# Substitutions in a minibinder against a bacterial DUF4259 domain-containing protein

Target, a bacterial DUF4259 domain-containing protein: MGAWSHEPFGNDDAGDWSSTLVDENDLTPIEAVFDRALASDDYLEADTAGEAVAAVEVVAKLLGKGTQTDAYTAEVDKWVEATSVRPDAALRAKALQVLDRVVQDDSELKELWEDHPQWLESISELRRAVKA

Starting binder: SPDEERLRELEEIMREQEEEWAELKEKMRKYFEIAEAAEGVDPERHAAAMERAEFYYEEMRKNRKKYRKAKKEYEEILRRLAQ

In silico complex, binder last:
Amino acid sequence: MGAWSHEPFGNDDAGDWSSTLVDENDLTPIEAVFDRALASDDYLEADTAGEAVAAVEVVAKLLGKGTQTDAYTAEVDKWVEATSVRPDAALRAKALQVLDRVVQDDSELKELWEDHPQWLESISELRRAVKA
Amino acid sequence: SPDEERLRELEEIMREQEEEWAELKEKMRKYFEIAEAAEGVDPERHAAAMERAEFYYEEMRKNRKKYRKAKKEYEEILRRLAQ
Repeated sequence: MGAWSHEPFGNDDAGDWSSTLVDENDLTPIEAVFDRALASDDYLEADTAGEAVAAVEVVAKLLGKGTQTDAYTAEVDKWVEATSVRPDAALRAKALQVLDRVVQDDSELKELWEDHPQWLESISELRRAVKA
Repeated sequence: SPDEERLRELEEIMREQEEEWAELKEKMRKYFEIAEAAEGVDPERHAAAMERAEFYYEEMRKNRKKYRKAKKEYEEILRRLAQ
């Protein structure tokens, strides 16, 4: 499974997950991946975490605070523009919990990226975007 | 005992995976740094560095799977011995 960037849509897990999102008419796929990531008591694998972080970026985009805009986000950006639904407080709280979870111990994504300061900066940027 | 012998084997596997992990992590970090420095400046160098970084990223994921498998068996044996 490939990764070419520390950014939310910098890996194949994010791209593959977003293809399932854009076929839907609601935020259910976003909440589902958040719930999977938060249910990982023992160890959070990078594929689930990568999908969950991508879903946080989508929440940020729905709030008008997206952190990444490029060719890799183009399909999601079109979906966001066509979708008028805004994340409620509960979904935003889950997004923040996901961001906390991915930087904790027993997170494969943290283990892979912790020596890359831009990754931690991207997580902080997402936190600010969702919190605002 | 067979359990004690297996525990020692698993400790050695985990130690070997941790040593490899440190090497892979250093190489992934190195090639991502090279790629970042080359971005927008040297497209061939950027692409080559990214290819190497991606290879080490995948090797790190394989290492984590092997390590976690050994660790789960180790903990299972410890639980069995503790009753």

All structures and effects on binding are computed predictions, presumably reasonable but not measured.

## The target's Trp113 and its neighbours

The first variant changes binder Phe32, which lies against target Trp4, Trp113 and His116, to His. This is predicted to neither help nor hurt binding, so the starting design remains the template, the best design so far, on which each variant is built. His32 trades target Trp4 for His6 and keeps the other two partners, so its ring may fill a similar role.

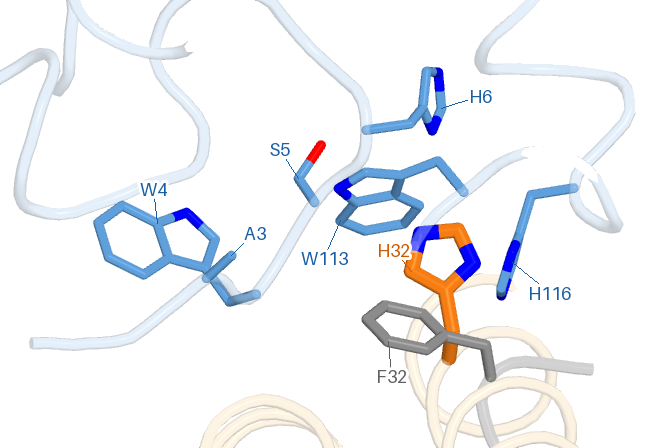
Phe32 to His, with the old side chain gray, the new one orange, and target residues including Trp4, His6, Trp113 and His116 blue. Each close-up shows one of several predicted models, with close polar atoms joined by dashes; some don't hold up in repeat predictions, and the text doesn't count them.

In the binder's second helix, Glu58 to Phe, Met60 to Tyr and Arg64 to Val replace the partners of target Met1, Leu112 and Glu111, respectively. The predicted consequence is greatly weakened binding. The binder cannot be placed reliably, perhaps because a salt bridge disappears as two bulky rings arrive.

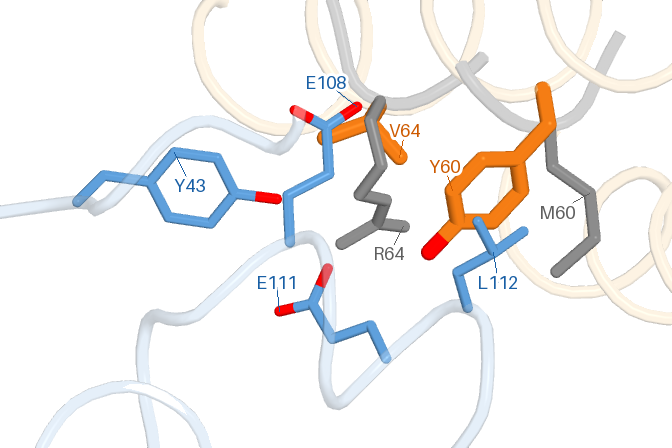
Met60 to Tyr and Arg64 to Val, near target Glu108, Glu111 and Leu112.

Phe32 to Leu, Glu58 to Asp and Arg68 to Pro alter contacts with the target's tryptophans and His116, its Met1, and its Tyr43. The prediction: a far worse binder. Leu32 retains only target Trp113, Asp58 hardly reaches the target, and Pro68 has no stable partner. Proline may also disrupt the second helix.

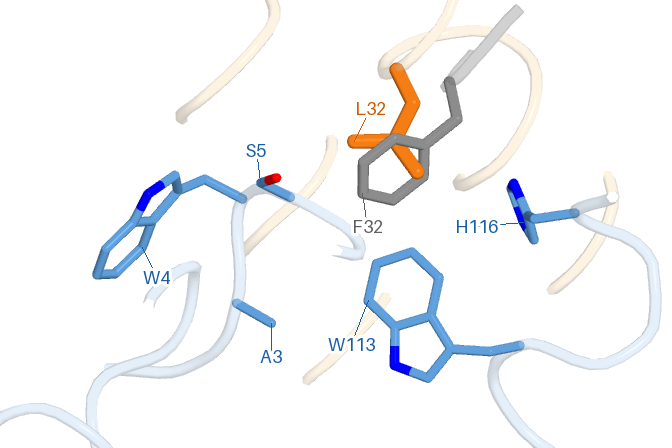
Phe32 to Leu, near target Trp4, Trp113 and His116.

Met28 to Trp, Arg29 to Ile and Arg61 to Asn come together. Met28 touches target Trp113, Arg29 grazes target Asp115 and His116, and Arg61 meets target Glu108 and Leu112. With these substitutions, the binder is expected to bind far worse. No dependable binding mode emerges; crowding at 28 and loss of the Arg61 salt bridge are possible causes.

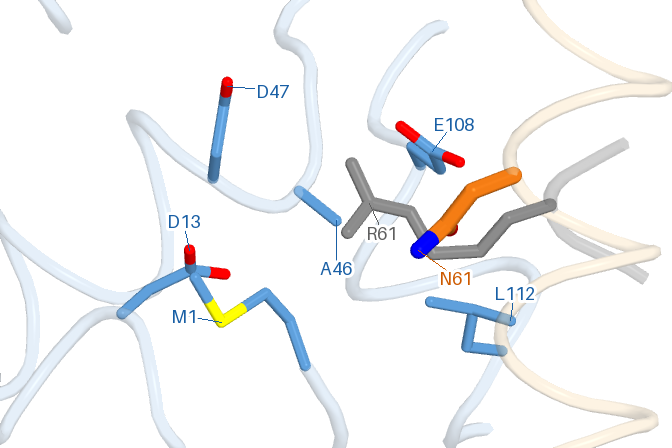
Arg61 to Asn, near target Asp13, Asp47, Glu108 and Leu112.

## From the target's Tyr43 across both binder helices

Arg68 to His changes the residue resting against target Tyr43. In the model, this variant looks like a better binder and becomes the template. His68 keeps the packing and adds a hydrogen bond to Tyr43, suggesting that a compact polar ring suits this spot. Binder Glu54, Tyr57 and Arg61 also gain contacts with target Ala3, Gly2 and Ala46, respectively.

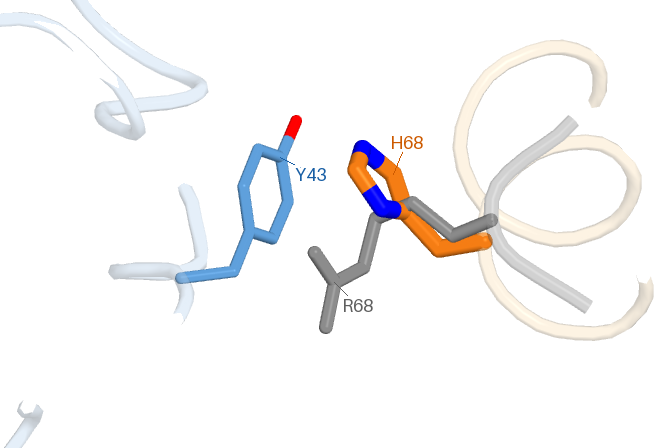
Arg68 to His, beside target Tyr43.

The next variant combines Glu36 to Leu, Tyr57 to Phe and His68 to Asn. Glu36 grazes target Gln118, Tyr57 spans target Gly2, Ala3, Leu112 and Trp113, and His68 bonds to target Tyr43. The combination is predicted to hurt binding severely. Leu36 settles against Gln118, but Phe57 loses Gly2 and Asn68 lacks the hydrogen bond. Either loss could contribute.

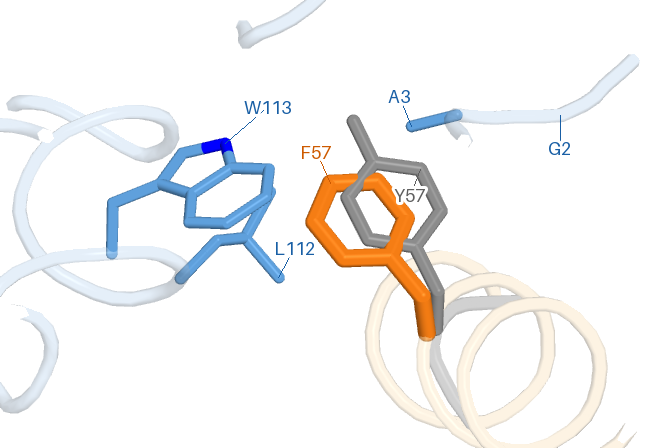
Tyr57 to Phe, near target Gly2, Ala3, Leu112 and Trp113.

Arg29 to Trp and Glu54 to Gln, at positions touching target His116 and Ala3, accompany Tyr57 to Gln. The computed consequence is much weaker binding. All three new residues hydrogen-bond to the target backbone, but position 57 leaves target Leu112 and Trp113. The polar bonds apparently cannot replace the lost hydrophobic packing.

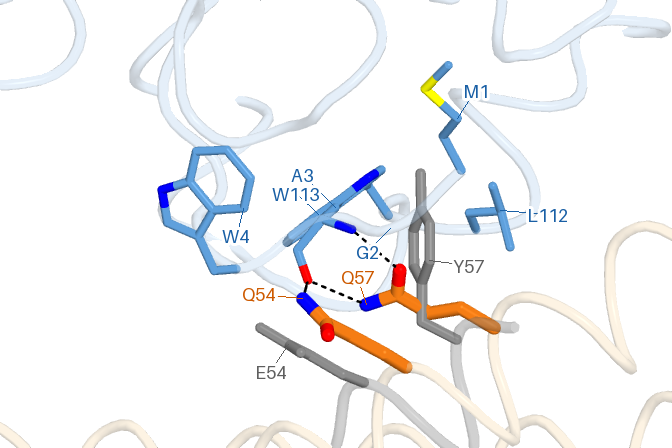
Tyr57 to Gln and Glu54 to Gln, near target Ala3, Leu112 and Trp113.

Ala22 to Glu alters a first-helix position with no lasting target contact. The prediction: essentially no change in binding, and Ala22 stays. The glutamate also finds no partner, which probably explains its neutrality.

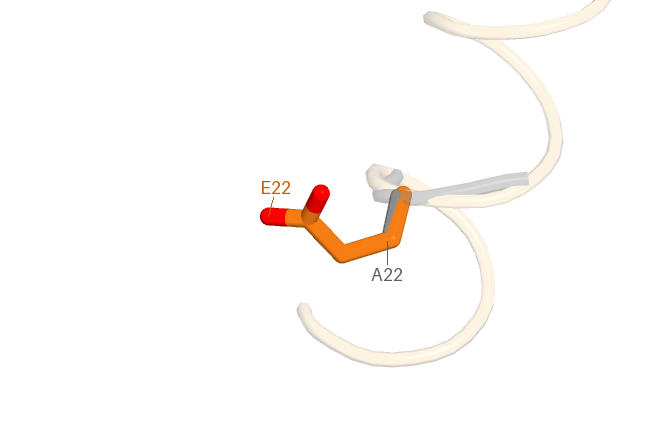
Ala22 to Glu, with no target residue close enough to draw.

Lys25 to Tyr, Arg29 to Asn and Phe32 to His replace a lysine paired with target Glu114 and Asp115 and two neighbours of target His116. With these in place, the binder is expected to bind much worse. Its position becomes uncertain. Since His32 alone was tolerated earlier, the lost positive charges are plausible causes.

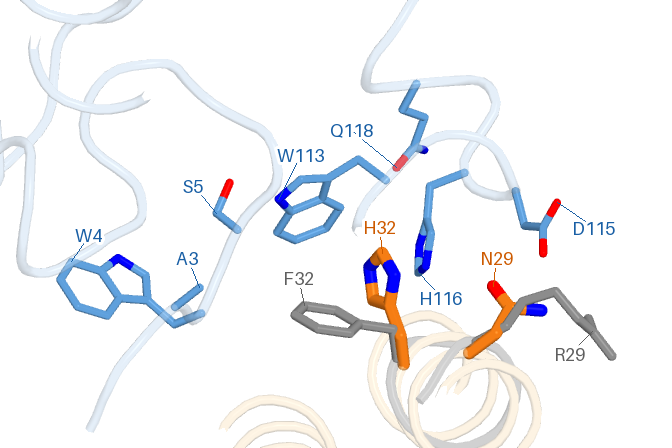
Phe32 to His and Arg29 to Asn, overlaid on the template's pose near target Trp113, Asp115 and His116.

Tyr57 to Leu, Glu58 to Ile and Arg64 to Tyr replace the ring on target Leu112 and Trp113, a glancing contact with target Met1 and Gly2, and the salt bridge to target Glu111. As modelled, this variant looks far worse than the template. It has no reliable placement, possibly because aromatic packing and charge pairing go together.

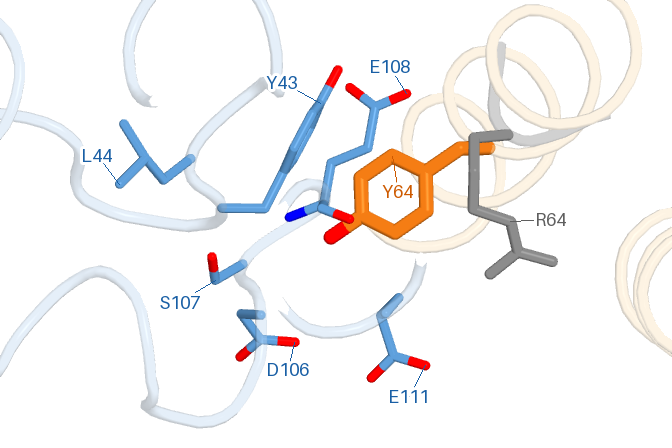
Arg64 to Tyr, near target Tyr43, Glu108 and Glu111.

Trp21 to His, at a position against target Glu111, joins Tyr57 to Met and His68 to Tyr. Together they are predicted to hurt binding. His21 keeps its partner, but Met57 loses target Gly2 and Ala3, and Tyr68 touches target Tyr43 without a hydrogen bond. A new salt bridge from binder Lys65 to target Glu45 seems insufficient compensation.

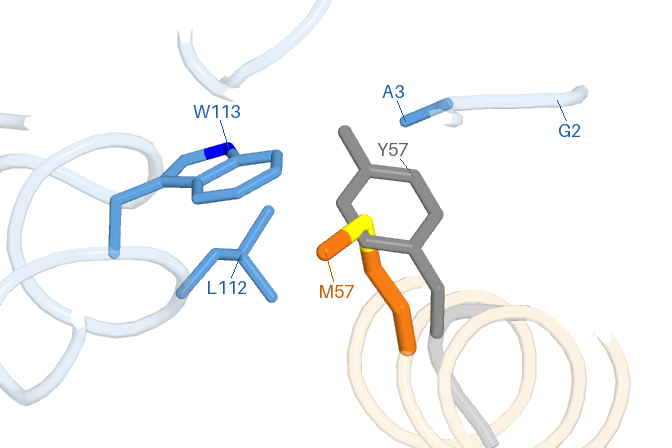
Tyr57 to Met, near target Gly2, Ala3, Leu112 and Trp113.

## Around the target's Trp4 and Gln118

Glu36 to Lys reverses a charge that only brushes target Gln118. The predicted consequence is preserved binding, and the template is unchanged. Lys36 is similarly peripheral, so charge here probably matters little.

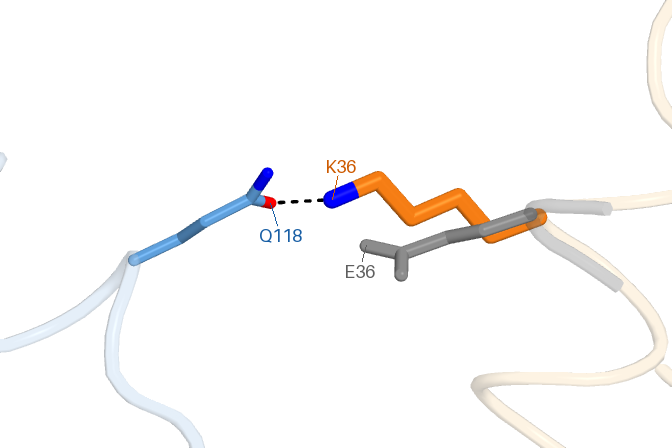
Glu36 to Lys, beside target Gln118.

Met50 to Leu, Tyr57 to Val and Glu58 to Trp alter residues lying along the target's first stretch, Met1 to Trp4. The prediction: a worse binder. Trp58 gains packing against target Met1, but Leu50 scarcely reaches target Trp4 and Val57 only skims target Ala3 and Leu112. The shorter side chains may leave gaps.

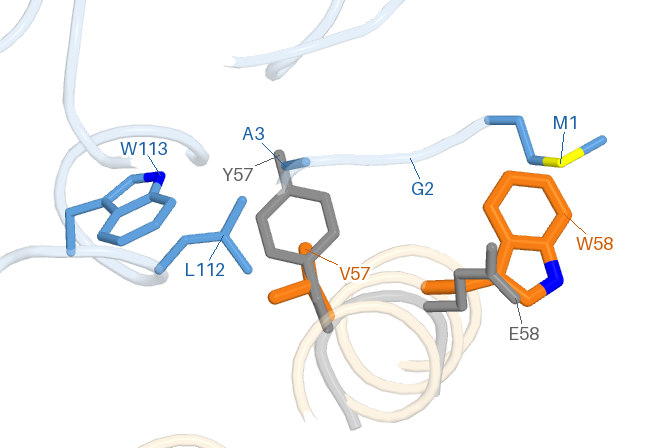
Tyr57 to Val and Glu58 to Trp, near target Met1, Ala3 and Leu112.

Phe32 to Thr removes the ring that meets target Trp4, Trp113 and His116. With threonine in place, the binder is expected to bind about the same, and the template stands. Thr32 still touches both tryptophans, and binder Glu36 gains a hydrogen bond to target Gln118. An aromatic side chain appears dispensable at 32.

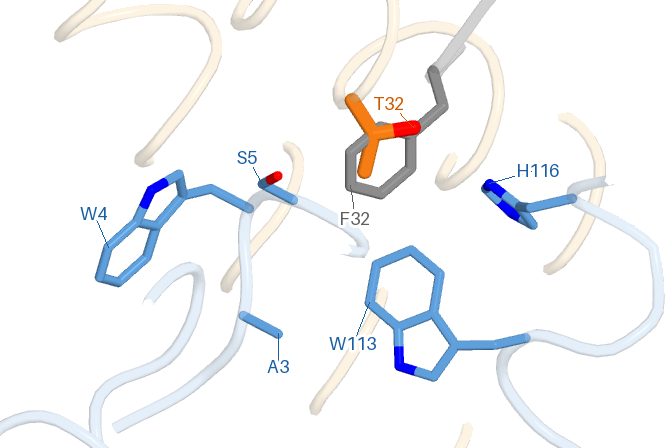
Phe32 to Thr, near target Trp4, Trp113 and His116.

Glu54 to Trp enlarges a residue resting on target Ala3. In the model, this variant looks like a far worse binder than the template. Trp54 contacts target Ala3, Trp4, Ser5 and Trp113, but binder Phe32 and Met50 both lose Trp4. The large ring seems to displace existing packing.

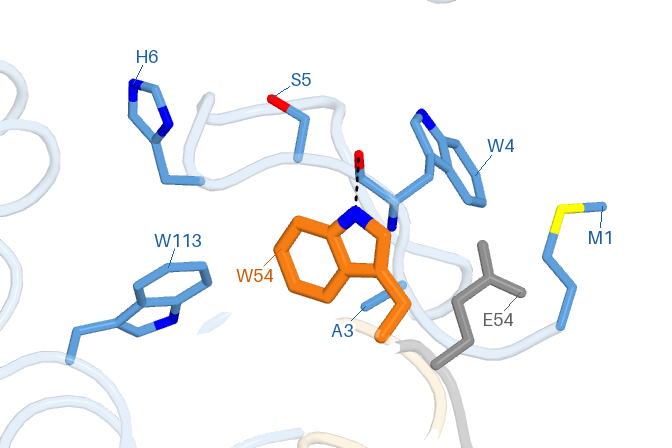
Glu54 to Trp, near target Ala3, Trp4, Ser5 and Trp113.

Phe32 to Gln returns to the ring between the target's tryptophans and His116. It is predicted to hurt binding greatly. Gln32 keeps target Trp113 and hydrogen-bonds to His116, but loses Trp4. His32 also loses Trp4 without penalty, so the contacts alone do not explain this result.

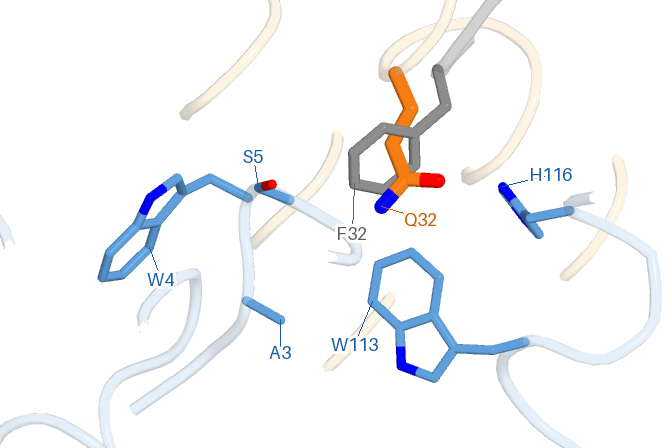
Phe32 to Gln, near target Trp4, Trp113 and His116.

Phe32 to Leu, at the same site, comes with Glu36 to Asp near target Gln118 and Leu78 to Lys, outside the interface. The predicted consequence is strengthened binding, and all three enter the template. Leu32 touches target Trp4 and His116, Asp36 stays marginal and Lys78 has no steady partner. Binder Met28 and Ala53 now reach Trp4 as well, suggesting closer packing around that ring, although no single substitution can be credited.

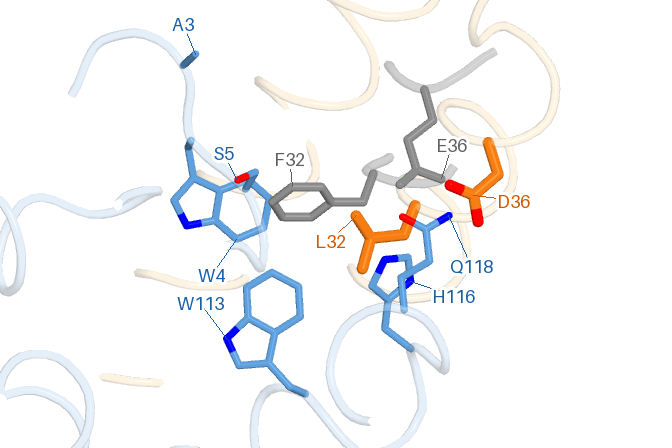
Phe32 to Leu and Glu36 to Asp, near target Trp4, His116 and Gln118.

## Beside the target's Leu112 and Glu114

Lys25 to Leu, Asp36 to Glu and His68 to Asn alter a salt bridge to target Glu114, a faint contact with target His116 and Gln118, and packing against target Tyr43. The prediction: a much worse binder. Leu25 only grazes target Leu112, Glu36 remains peripheral and Asn68 still touches Tyr43. Losing the lysine's charge or the histidine's ring may be responsible.

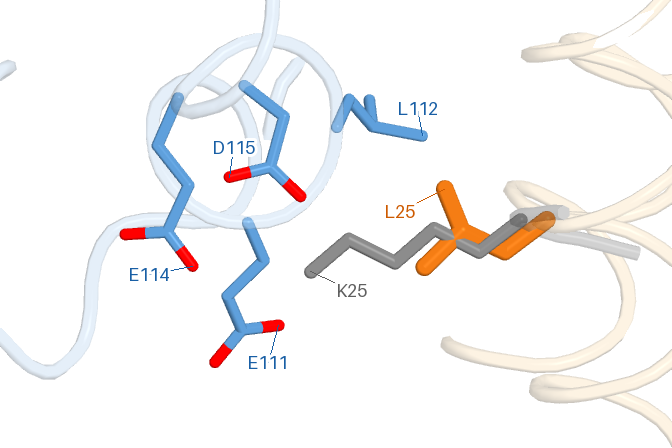
Lys25 to Leu, near target Leu112, Glu114 and Asp115.

Met60 to Ile changes a residue lying against target Leu112. With isoleucine in place, the binder is expected to bind worse. Ile60 keeps that contact, but binder Trp21 loses it and shifts toward target Glu114. A branched side chain may fit less easily here than flexible methionine.

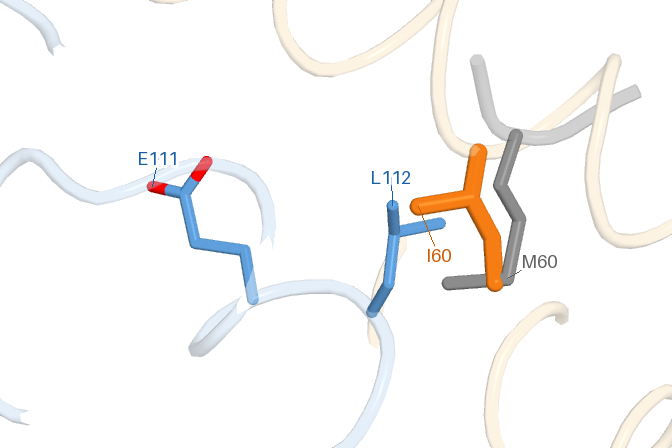
Met60 to Ile, near target Glu111 and Leu112.

## The interface as a whole

The best design carries Arg68 to His, Phe32 to Leu, Glu36 to Asp and Leu78 to Lys, and is predicted to bind far better than the starting design.

Final binder: SPDEERLRELEEIMREQEEEWAELKEKMRKYLEIADAAEGVDPERHAAAMERAEFYYEEMRKNRKKYHKAKKEYEEIKRRLAQ

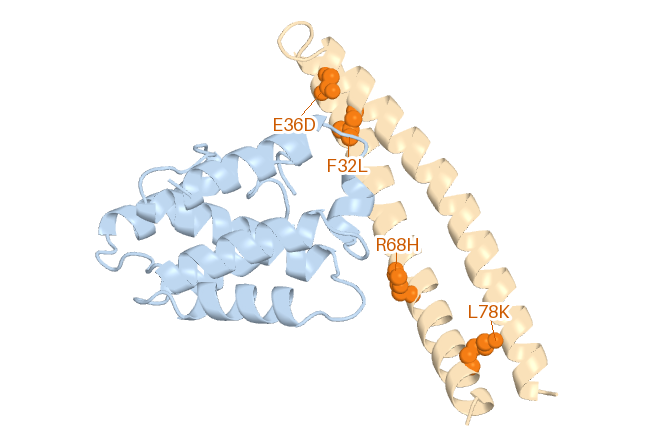
The final complex, with the target pale blue, the binder pale orange and side chains that differ from the start as orange spheres.

The predictions favor a largely hydrophobic centre, with binder Met28, Leu32, Met50, Ala53, Glu54 and Tyr57 around target Trp4, and binder Trp21, Tyr57 and Met60 covering target Leu112. Met28 and Tyr57 also meet target Trp113. Every variant replacing Tyr57 fares worse, though none changes it alone. Position 32 accepts Phe, His, Thr or, in one combination, Leu.

Around this centre, the predictions favor positive side chains facing the target's acids: binder Lys25, Arg61 and Arg64 pair with target Glu114, Asp13 and Glu111, respectively. Histidine is preferred at 68, against target Tyr43, while positions 22 and 36 appear tolerant. The predictions argue against Gln at 32, Trp at 54 and Ile at 60 and, less directly, against proline in the second helix or removal of the salt bridges.